The target is the bacterial nucleoid-associated protein CEE35_06130, or possibly one domain of it. Its binding site combines a glycine-rich turn and a neighboring methionine with a helical surface bearing lysines, acidic residues and exposed hydrophobic side chains. The binder is a 114-residue nanobody, numbered sequentially along its chain rather than by an antibody scheme.

Target sequence: MIPDVSKLLRQFQKIQGEMKKVQEELAKEEVNGSSGGGMVEVTINGKFEVVDVRIEKKLLKGDDAEMLEDLILAAVNSAMSKVQELIKERLGQITGGLQLPGMGIPGLFG

Starting nanobody: QVQLVESGGGLVQVGGSLRLSCVVSGSVFRLILMGWYRQAPGKRREMVADIIYSGSTDYAGSVKGRFTISRDNAKKTSYLQMNNVKPEDTGVYYCRLVSLDEYWGQGTQVTVSS

The two are predicted to dock like this:
């Protein structure tokens, strides 16, 4: 039983090391979400940090904050969905396609 | 399903006038921007005019002062009034709608004859 505990701890450390590598790689990757035919674009990296927001200037010529808020919300959700897919694909490569609890949920590594 | 149907294209004499219409059918979130693009044979598709929900308009320099874009939100329709047309205005005119997504019409031919 004591040798089994040591083997379990080594397996745990290996999994932690591989997930840390994936997190570091994902931090360098970016995805782009958009709405309004590209008039609003949001860029998110694999650490779920929004790194850029671009809004076409002609949208600012009106006086409809609610419409702009809806477009931004849609662009953020589009980007969020894409980064979640990216994370699922990368974790799937490490786990050999197994679905683990928490995989693909925001904040899994943080 | 969202569809954009252009109408009003055809033959027009140099210096004449033509009015294009684009009707949006189907359920859309909002009519944020409605616009017109055109493509002449062997040329890239270019913006002609657009109009946002507030009524603000933009025009290509080549048509400014000759073309007027307008919209009727109740009828979900945009209009392009083409006055004093020139041979370089010949091409296929495409309606564009920007909502949460972007939509395009099939195009309508405008031919300016001397």
């Amino acid at each position: 039983m004591i040798p089994d505990v040591s083997k379990l701890l080594r397996q745990f450390q290996k999994i932690q090391g591989e997930m840390k590598k994936v997190q570091e790689e994902l931090a360098k990757e970016e995805v782009n979400g958009s709405s309004g035919g590209g008039m609003v674009e949001v860029t998110i990296n694999g650490k779920f940090e929004v790194v850029d927001v671009r809004i076409e200037k002609k949208l600012l010529k009106g006086d409809d904050a609610e419409m702009l808020e809806d477009l931004i919300l849609a662009a953020v959700n589009s980007a969020m969905s894409k980064v979640q897919e990216l994370i699922k694909e990368r974790l799937g490569q490490i786990t050999g396609g197994l679905q683990l609890p928490g995989m693909g949920i925001p904040g899994l590594f943080g | 399903q969202v569809q954009l149907v252009e109408s009003g294209g055809g033959l027009v004499q140099v210096g004449g006038s033509l009015r294009l219409s684009c009707v949006v059918s189907g359920s859309v979130f909002r009519l944020i921007l409605m616009g017109w693009y055109r493509q002449a044979p062997g040329k890239r598709r270019e913006m002609v005019a657009d109009i946002i929900y507030s009524g603000s308009t933009d025009y290509a320099g080549s048509v400014k002062g000759r073309f007027t874009i307008s919209r009727d939100n109740a009828k979900k329709t945009s209009y392009l009034q083409m006055n004093n047309v020139k041979p370089e205005d010949t091409g296929v005119y495409y309606c564009r709608l920007v909502s949460l997504d972007e939509y395009w019409g099939q195009g309508t031919q405008v031919t300016v004859s001397s």

All structures and binding effects here are computed, not measured, and may be mistaken. Each step modifies the baseline, meaning the best design so far, and is compared with it.

At the start, the nanobody's CDR1 lies against the target helix carrying Met67, Asp70 and Leu71. CDR2 covers the target's Lys58 and the loop around Gly62, while CDR3 meets its turn at Gly36 and Gly37.

The first step is Leu33→Val/Tyr53→Lys. Leu33 in CDR1 rests against the target's Met39 and Lys58, and Tyr53 in CDR2 covers Gly62, Asp64 and Met67. With these applied, binding is presumably much reduced. The variant cannot be placed reliably on the target. Shortening one side chain and removing a ring may cost too much packing, but the effects cannot be separated.

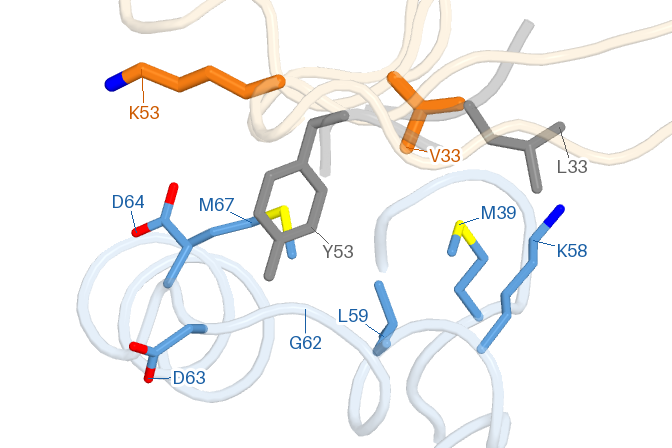
Leu33→Val/Tyr53→Lys near target Met39, Lys58, Asp64 and Met67, with old side chains gray, new ones orange and target residues blue. Each close-up shows one of several predicted models, with close polar atoms joined by dashes; only those that persist from model to model count as bonds in the text.

Next is Leu33→Phe/Asp101→Phe, replacing the same leucine and a CDR3 aspartate that only grazes the target's Gly37. The predicted effect on binding is unfavorable. Again no dependable binding arrangement emerges, so contacts cannot show whether either ring is at fault.

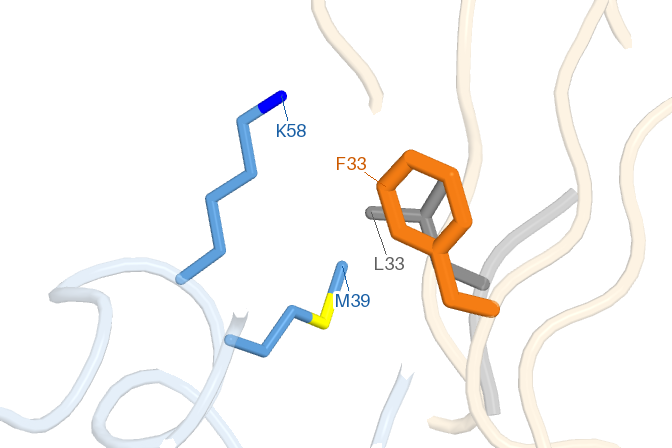
Leu33→Phe with target Met39 and Lys58.

Val98→Phe/Glu102→Tyr alters CDR3, where Val98 sits against the target's Gly36 and Met39, and Glu102 against Gly37. Carrying these, the nanobody is expected to be a far weaker binder than the baseline. Its position on the target is uncertain. One possibility is that the close approach to the glycine turn leaves little room for rings.

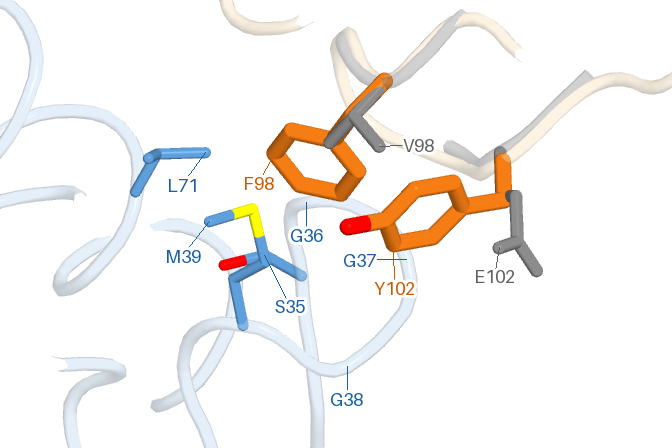
Val98→Phe/Glu102→Tyr, laid onto the earlier design's pose, with target Gly36, Gly37 and Met39.

Phe29→Ser/Ile32→Val trims CDR1. Phe29 lies against the target's Asp70, and Ile32 against Met67 and Leu71. Following these substitutions, the nanobody is predicted to bind more strongly, and this becomes the baseline. Ser29 makes no lasting contact, while Val32 keeps both hydrophobic partners. Elsewhere in the binder, Tyr53 gains a hydrogen bond to the target's Leu59 backbone and Leu100 reaches Asp70. A less bulky CDR1 may let the other loops settle closer, though neither substitution is tested alone.

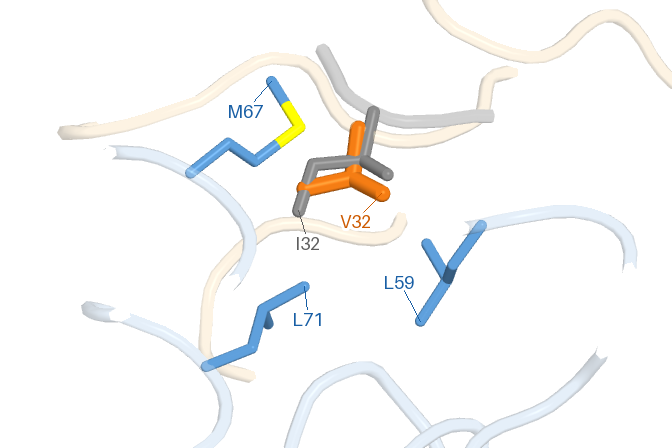
Ile32→Val with target Leu59, Met67 and Leu71.

In Ile52→Met/Leu100→Ile, the CDR2 isoleucine being replaced touches only the target's Lys58. Leu100 in CDR3 forms a backbone-to-backbone hydrogen bond with Gly36 and leans on Asp70 and Leu71. With the pair applied, modelled binding is enhanced, and both are carried forward. Met52 spans Met39, Lys58 and Leu59, and Ile100 adds Ala74 to the leucine's contacts. Broader hydrophobic coverage plausibly outweighs the loss of a salt bridge between the binder's Asp58 and the target's Lys58.

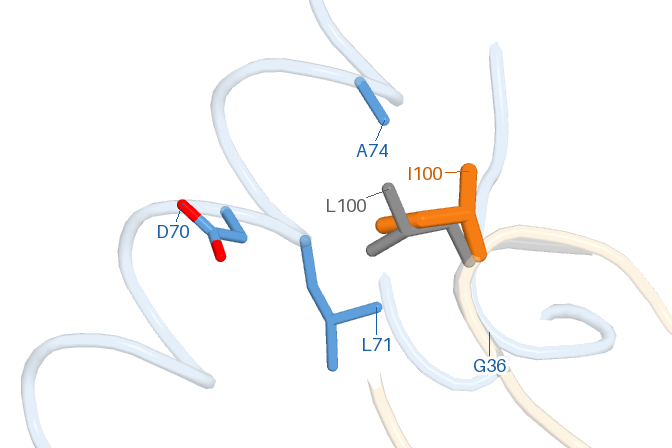
Leu100→Ile with target Gly36, Asp70, Leu71 and Ala74.

Ser54→Ala/Ser56→Pro changes the edge of CDR2, where both serines brush the target's Lys61 and Ser54 also brushes Gly62. The computed effect on binding is unfavorable. Ala54 still skims Gly62, Pro56 sits more firmly on Lys61, and the binder's Leu33 regains Lys58. However, Tyr53 loses its hydrogen bond to Leu59. Proline restricts the backbone, so the pair may shift the loop that presents the tyrosine.

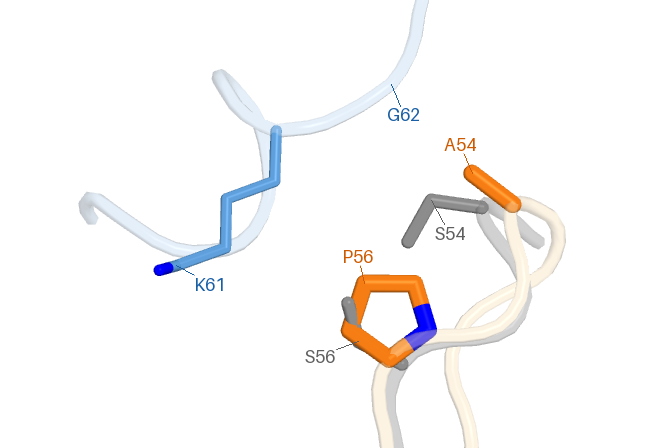
Ser54→Ala/Ser56→Pro with target Lys61 and Gly62.

The next step is Arg30→Lys/Ile100→Phe. In the baseline, Arg30 of CDR1 lies along the target's Glu66 and Met67 and forms a salt bridge with Asp70, while Ile100 contacts Gly36, Asp70, Leu71 and Ala74. Carrying these, the nanobody is predicted to be a weaker binder. Lys30 keeps the salt bridge but leaves Glu66, and Phe100 keeps the backbone bond but leaves Ala74. Either side chain may fit the helix less well.

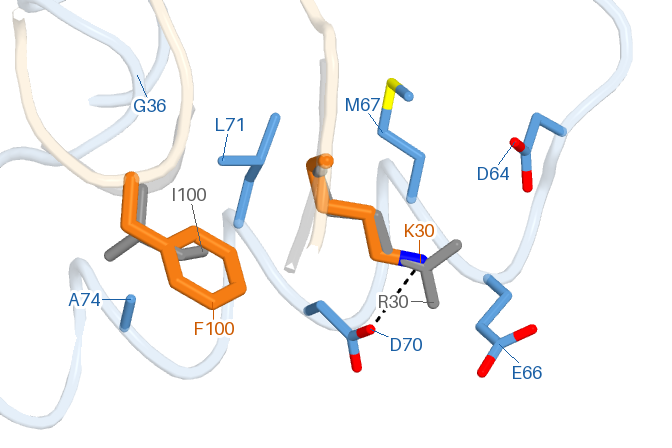
Arg30→Lys/Ile100→Phe with target Glu66, Met67, Asp70, Leu71 and Ala74.

Leu33→Ala shortens a side chain that now touches only the target's Met39. Following it, the nanobody is expected to bind about as strongly as before, and the baseline keeps leucine. Ala33 hardly reaches Met39 and Ile100 loses Ala74, but the binder's Arg96 gains a hydrogen bond to the Gly37 backbone and Glu102 settles against that glycine. These shifts may compensate, or the leucine may contribute little in this background.

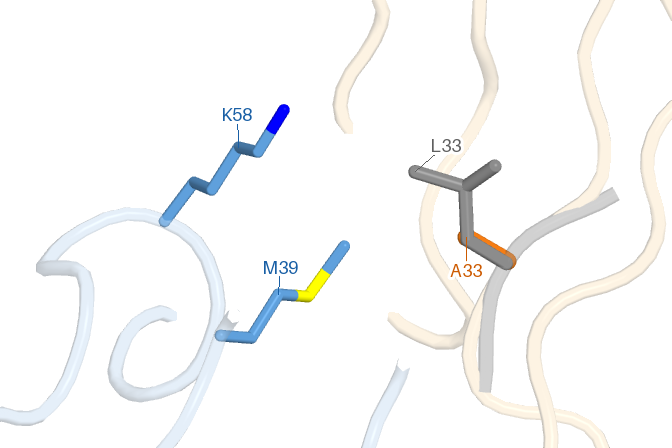
Leu33→Ala with target Met39 and Lys58.

Met52→Leu/Ile100→Leu replaces the methionine spanning the target's Met39, Lys58 and Leu59 and the isoleucine that reaches Ala74. With these applied, binding is presumably reduced. Leu52 loses Met39 and Leu100 loses Ala74, although Glu102 gains contact with Gly37. All these side chains are hydrophobic, which suggests that reach and shape matter at one or both positions.

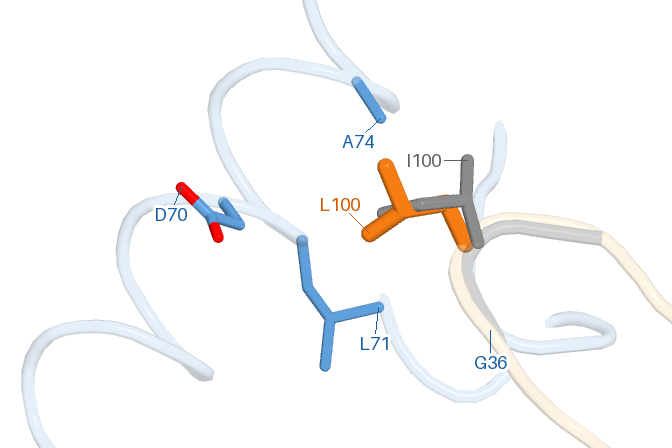
Ile100→Leu with target Gly36, Asp70, Leu71 and Ala74.

Ser56→Val revisits a serine in marginal contact with the target's Lys61. Its predicted effect on binding is essentially null, and it is not retained. Val56 does rest against Lys61, but covering a flexible lysine at the rim seems to be worth little, consistent with the earlier proline variant.

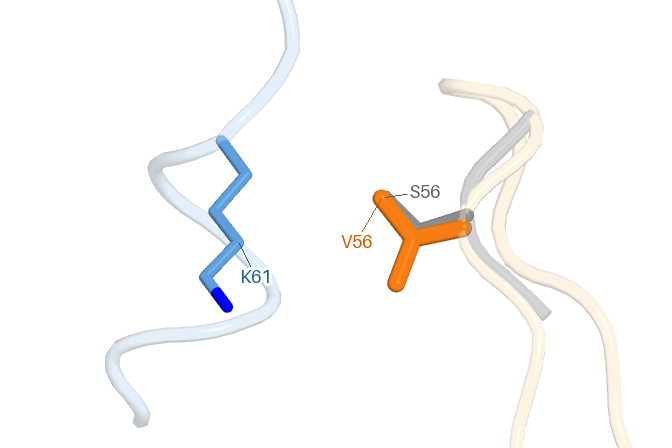
Ser56→Val with target Lys61.

Tyr53→Phe/Ile100→Thr removes one hydroxyl and introduces another. Tyr53 bonds to the target's Leu59 backbone and covers Gly62, Asp64 and Met67, while Ile100 bridges Gly36 and the helix. Carrying these, the nanobody is modelled as much the same binder as the baseline, which stands. Phe53 loses the hydrogen bond but keeps the packing and extends it to Leu59. Thr100 retains Gly36 and Ala74 while releasing Asp70 and Leu71. The binder's Ser99 gains a backbone bond to Gly36, and Val98 leaves Met39. The ring at 53 may matter more than its hydroxyl, though the new bond could mask a loss.

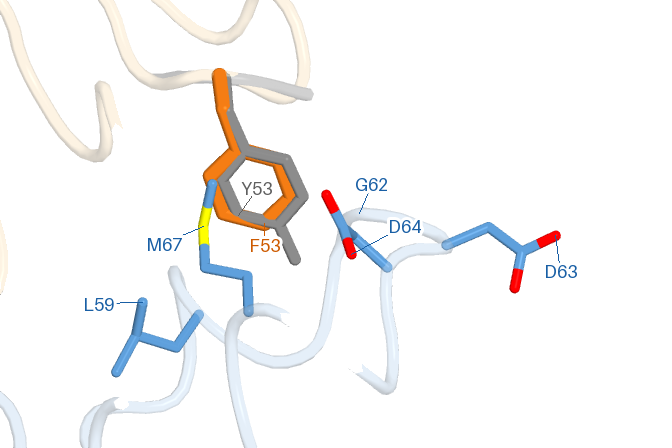
Tyr53→Phe with target Leu59, Gly62, Asp64 and Met67.

Arg30→Tyr replaces the arginine that lies along the target's Glu66 and Met67 and pairs with Asp70. Following this substitution, the nanobody is predicted to bind more strongly, giving a new baseline. Tyr30 lies against Met67 and Asp70 and hydrogen-bonds to the aspartate. Tyr53 gains a bond to the Gly62 backbone, while Val32 loses Leu71 and Ile100 loses Ala74. This gain belongs to a single substitution. A rigid ring that covers methionine and still offers a hydrogen bond apparently suits this helix better than a flexible positive charge.

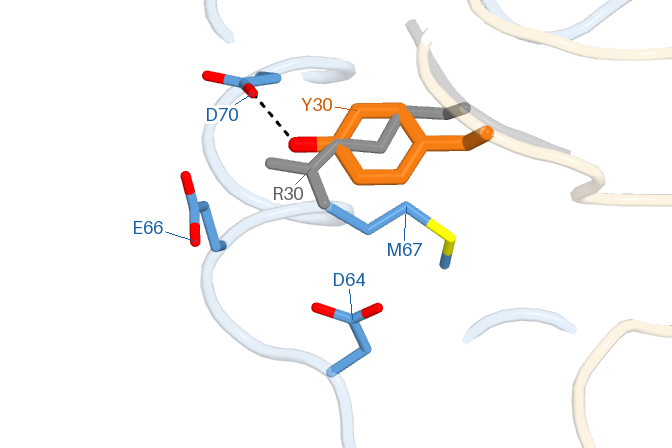
Arg30→Tyr with target Glu66, Met67 and Asp70.

Tyr30→Leu/Ser99→Glu changes that tyrosine on Met67 and Asp70, along with a CDR3 serine that skims the target's Gly36 and Leu71. With both applied, predicted binding is greatly reduced. Leu30 touches Met67 and Leu71 but cannot bond to Asp70, and Glu99 makes a backbone bond to Gly36. Val32 regains Leu71 and Ile100 trades Asp70 and Leu71 for Ala74, while Tyr53 loses its Gly62 bond. The missing tyrosine and an added negative charge near an acidic helix are both plausible causes.

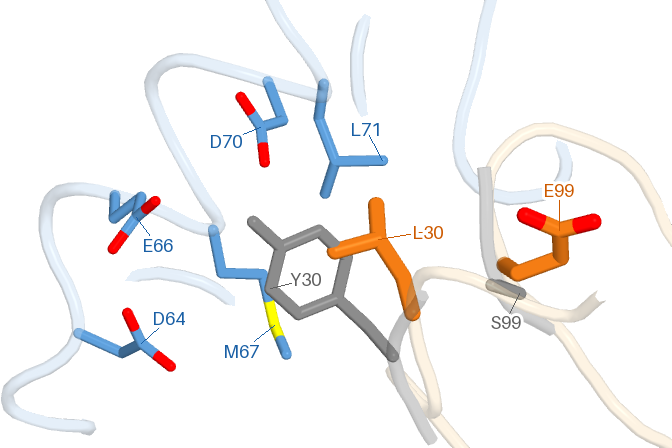
Tyr30→Leu/Ser99→Glu with target Met67, Asp70 and Leu71.

Tyr53→Arg/Val98→Lys introduces positive charges. Tyr53 now bonds to the backbone of the target's Leu59 and Gly62 and covers Met67, while Val98 meets Gly36 and Met39. The computed effect on binding is unfavorable. Arg53 exchanges all the tyrosine's contacts for a salt bridge with Asp64. Lys98 keeps the valine's partners and adds Gly37, Val32 regains Leu71, and Ser99 bonds to Gly36. An exposed ion pair probably cannot replace the fitted ring, and lysine beside Met39 may carry its own cost.

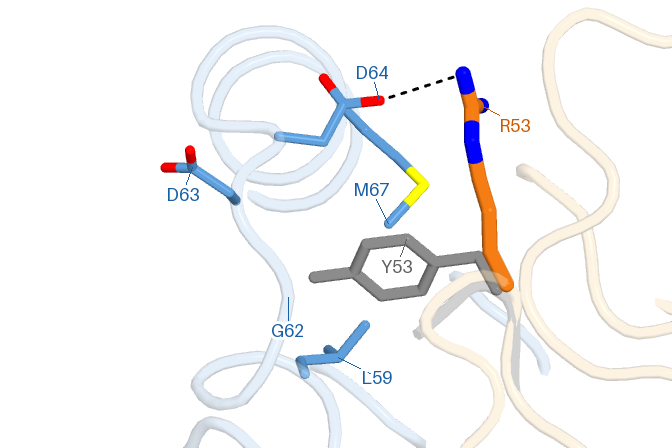
Tyr53→Arg with target Leu59, Gly62, Asp64 and Met67.

Tyr53→Leu/Ile100→Val replaces the same tyrosine and the isoleucine resting on the target's Asp70 and Leu71. Carrying these, the nanobody is expected to be a weaker binder than the baseline. Leu53 only grazes Asp64 and Met67, and Val100 keeps just the backbone bond to Gly36. Both seem too small to preserve the packing, though the earlier tolerance of Thr100 beside Phe53 points more toward the lost ring.

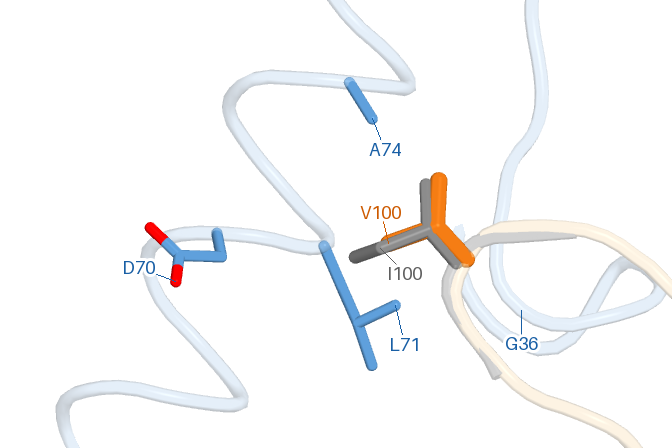
Ile100→Val with target Gly36, Asp70, Leu71 and Ala74.

Leu33→Tyr/Met52→Ser alters two residues that share the target's Met39, with Met52 also touching Lys58 and Leu59. Following these substitutions, the nanobody is predicted to bind far more weakly. Tyr33 contacts Met39 and Lys58, and the binder's Asp58 recovers its salt bridge, but Ser52 has no persistent partner. Emptying the methionine's hydrophobic patch is a likely cause, although the bulk of Tyr33 may contribute.

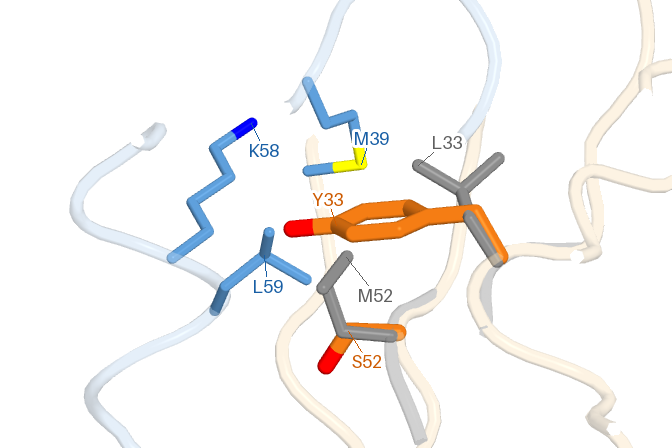
Leu33→Tyr/Met52→Ser with target Met39, Lys58 and Leu59.

Asp50→Ser replaces the CDR2 aspartate that forms a salt bridge with the target's Lys58. With it applied, binding is presumably maintained, and the baseline is unchanged. Ser50 makes no stable contact, so the bridge appears dispensable, perhaps because pairing the charges only just repays the cost of taking them out of water.

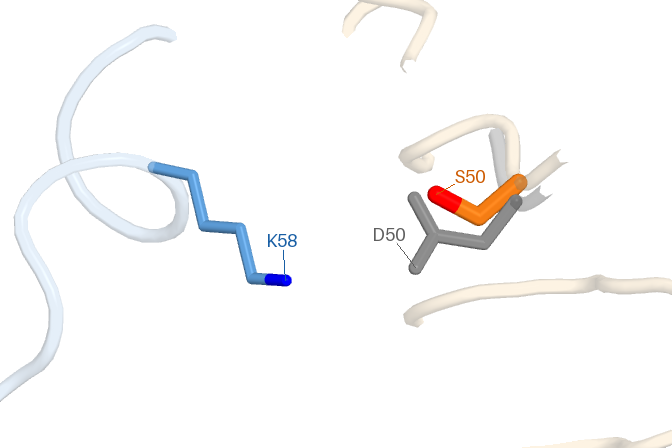
Asp50→Ser with target Lys58.

Tyr53→Ile/Ile100→Ala replaces the tyrosine on the target's Leu59, Gly62 and Met67 and the isoleucine on Asp70 and Leu71. The predicted effect on binding is strongly unfavorable. Ile53 retains only Met67, and Ala100 only its backbone bond to Gly36. Ser99 also bonds to Gly36, but backbone pairing seemingly cannot make up for lost side-chain packing in both loops.

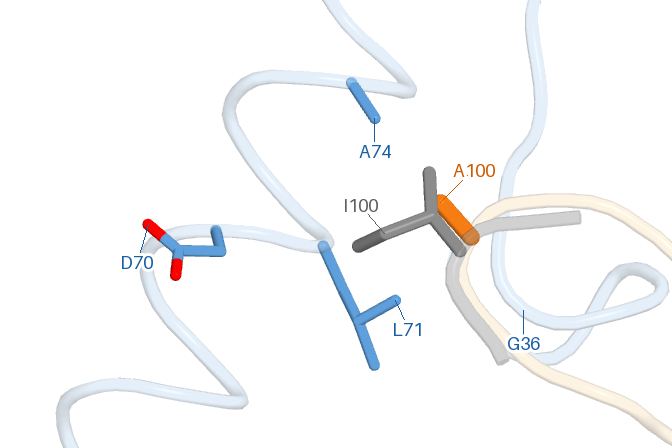
Ile100→Ala with target Gly36, Asp70, Leu71 and Ala74.

The best design overall carries Phe29→Ser/Arg30→Tyr/Ile32→Val/Ile52→Met/Leu100→Ile. It is predicted to bind far better than the starting nanobody, with moderate confidence in the modelled interface.

Final nanobody: QVQLVESGGGLVQVGGSLRLSCVVSGSVSYLVLMGWYRQAPGKRREMVADIMYSGSTDYAGSVKGRFTISRDNAKKTSYLQMNNVKPEDTGVYYCRLVSIDEYWGQGTQVTVSS

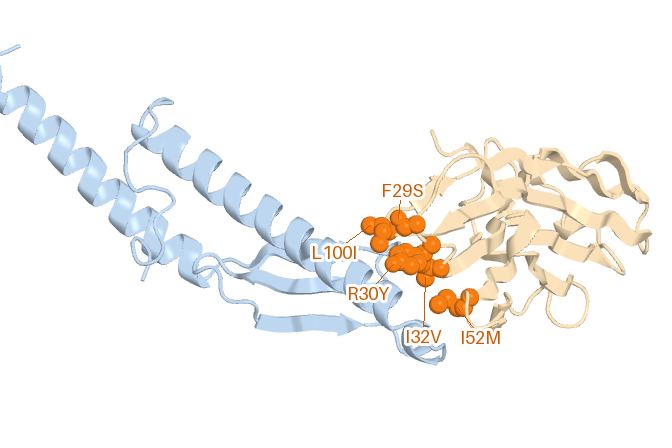
The whole final complex, with the target pale blue, the binder pale orange and side chains that differ from the start shown as orange spheres.

For this target, the predictions favor well-fitted packing supported by hydrogen bonds. The clearest preference is tyrosine at binder position 30, covering the target's Met67 and bonding to Asp70. They also favor an aromatic ring at 53 over Leu59, Gly62 and Met67, and a long, flexible hydrophobic residue at 52 that reaches Met39 and Leu59. At 100, isoleucine joins a backbone bond to Gly36 with packing on the helix, though threonine is tolerated alongside Phe53. The favored design has serine at 29 and compact valines at 32 and 98. Alanine at 33, serine at 50 and valine at 56 each make little difference.

The predictions argue against replacing the ring at 53 with a charged or aliphatic side chain, shrinking 52, adding aromatic bulk at 33 or in CDR3, and placing proline at 56 or glutamate at 99. These cautions come from paired substitutions, so individual blame remains uncertain. Despite the site's many charges, the salt bridges examined appear replaceable, and none seems worth the sacrifice of a well-seated ring or methionine.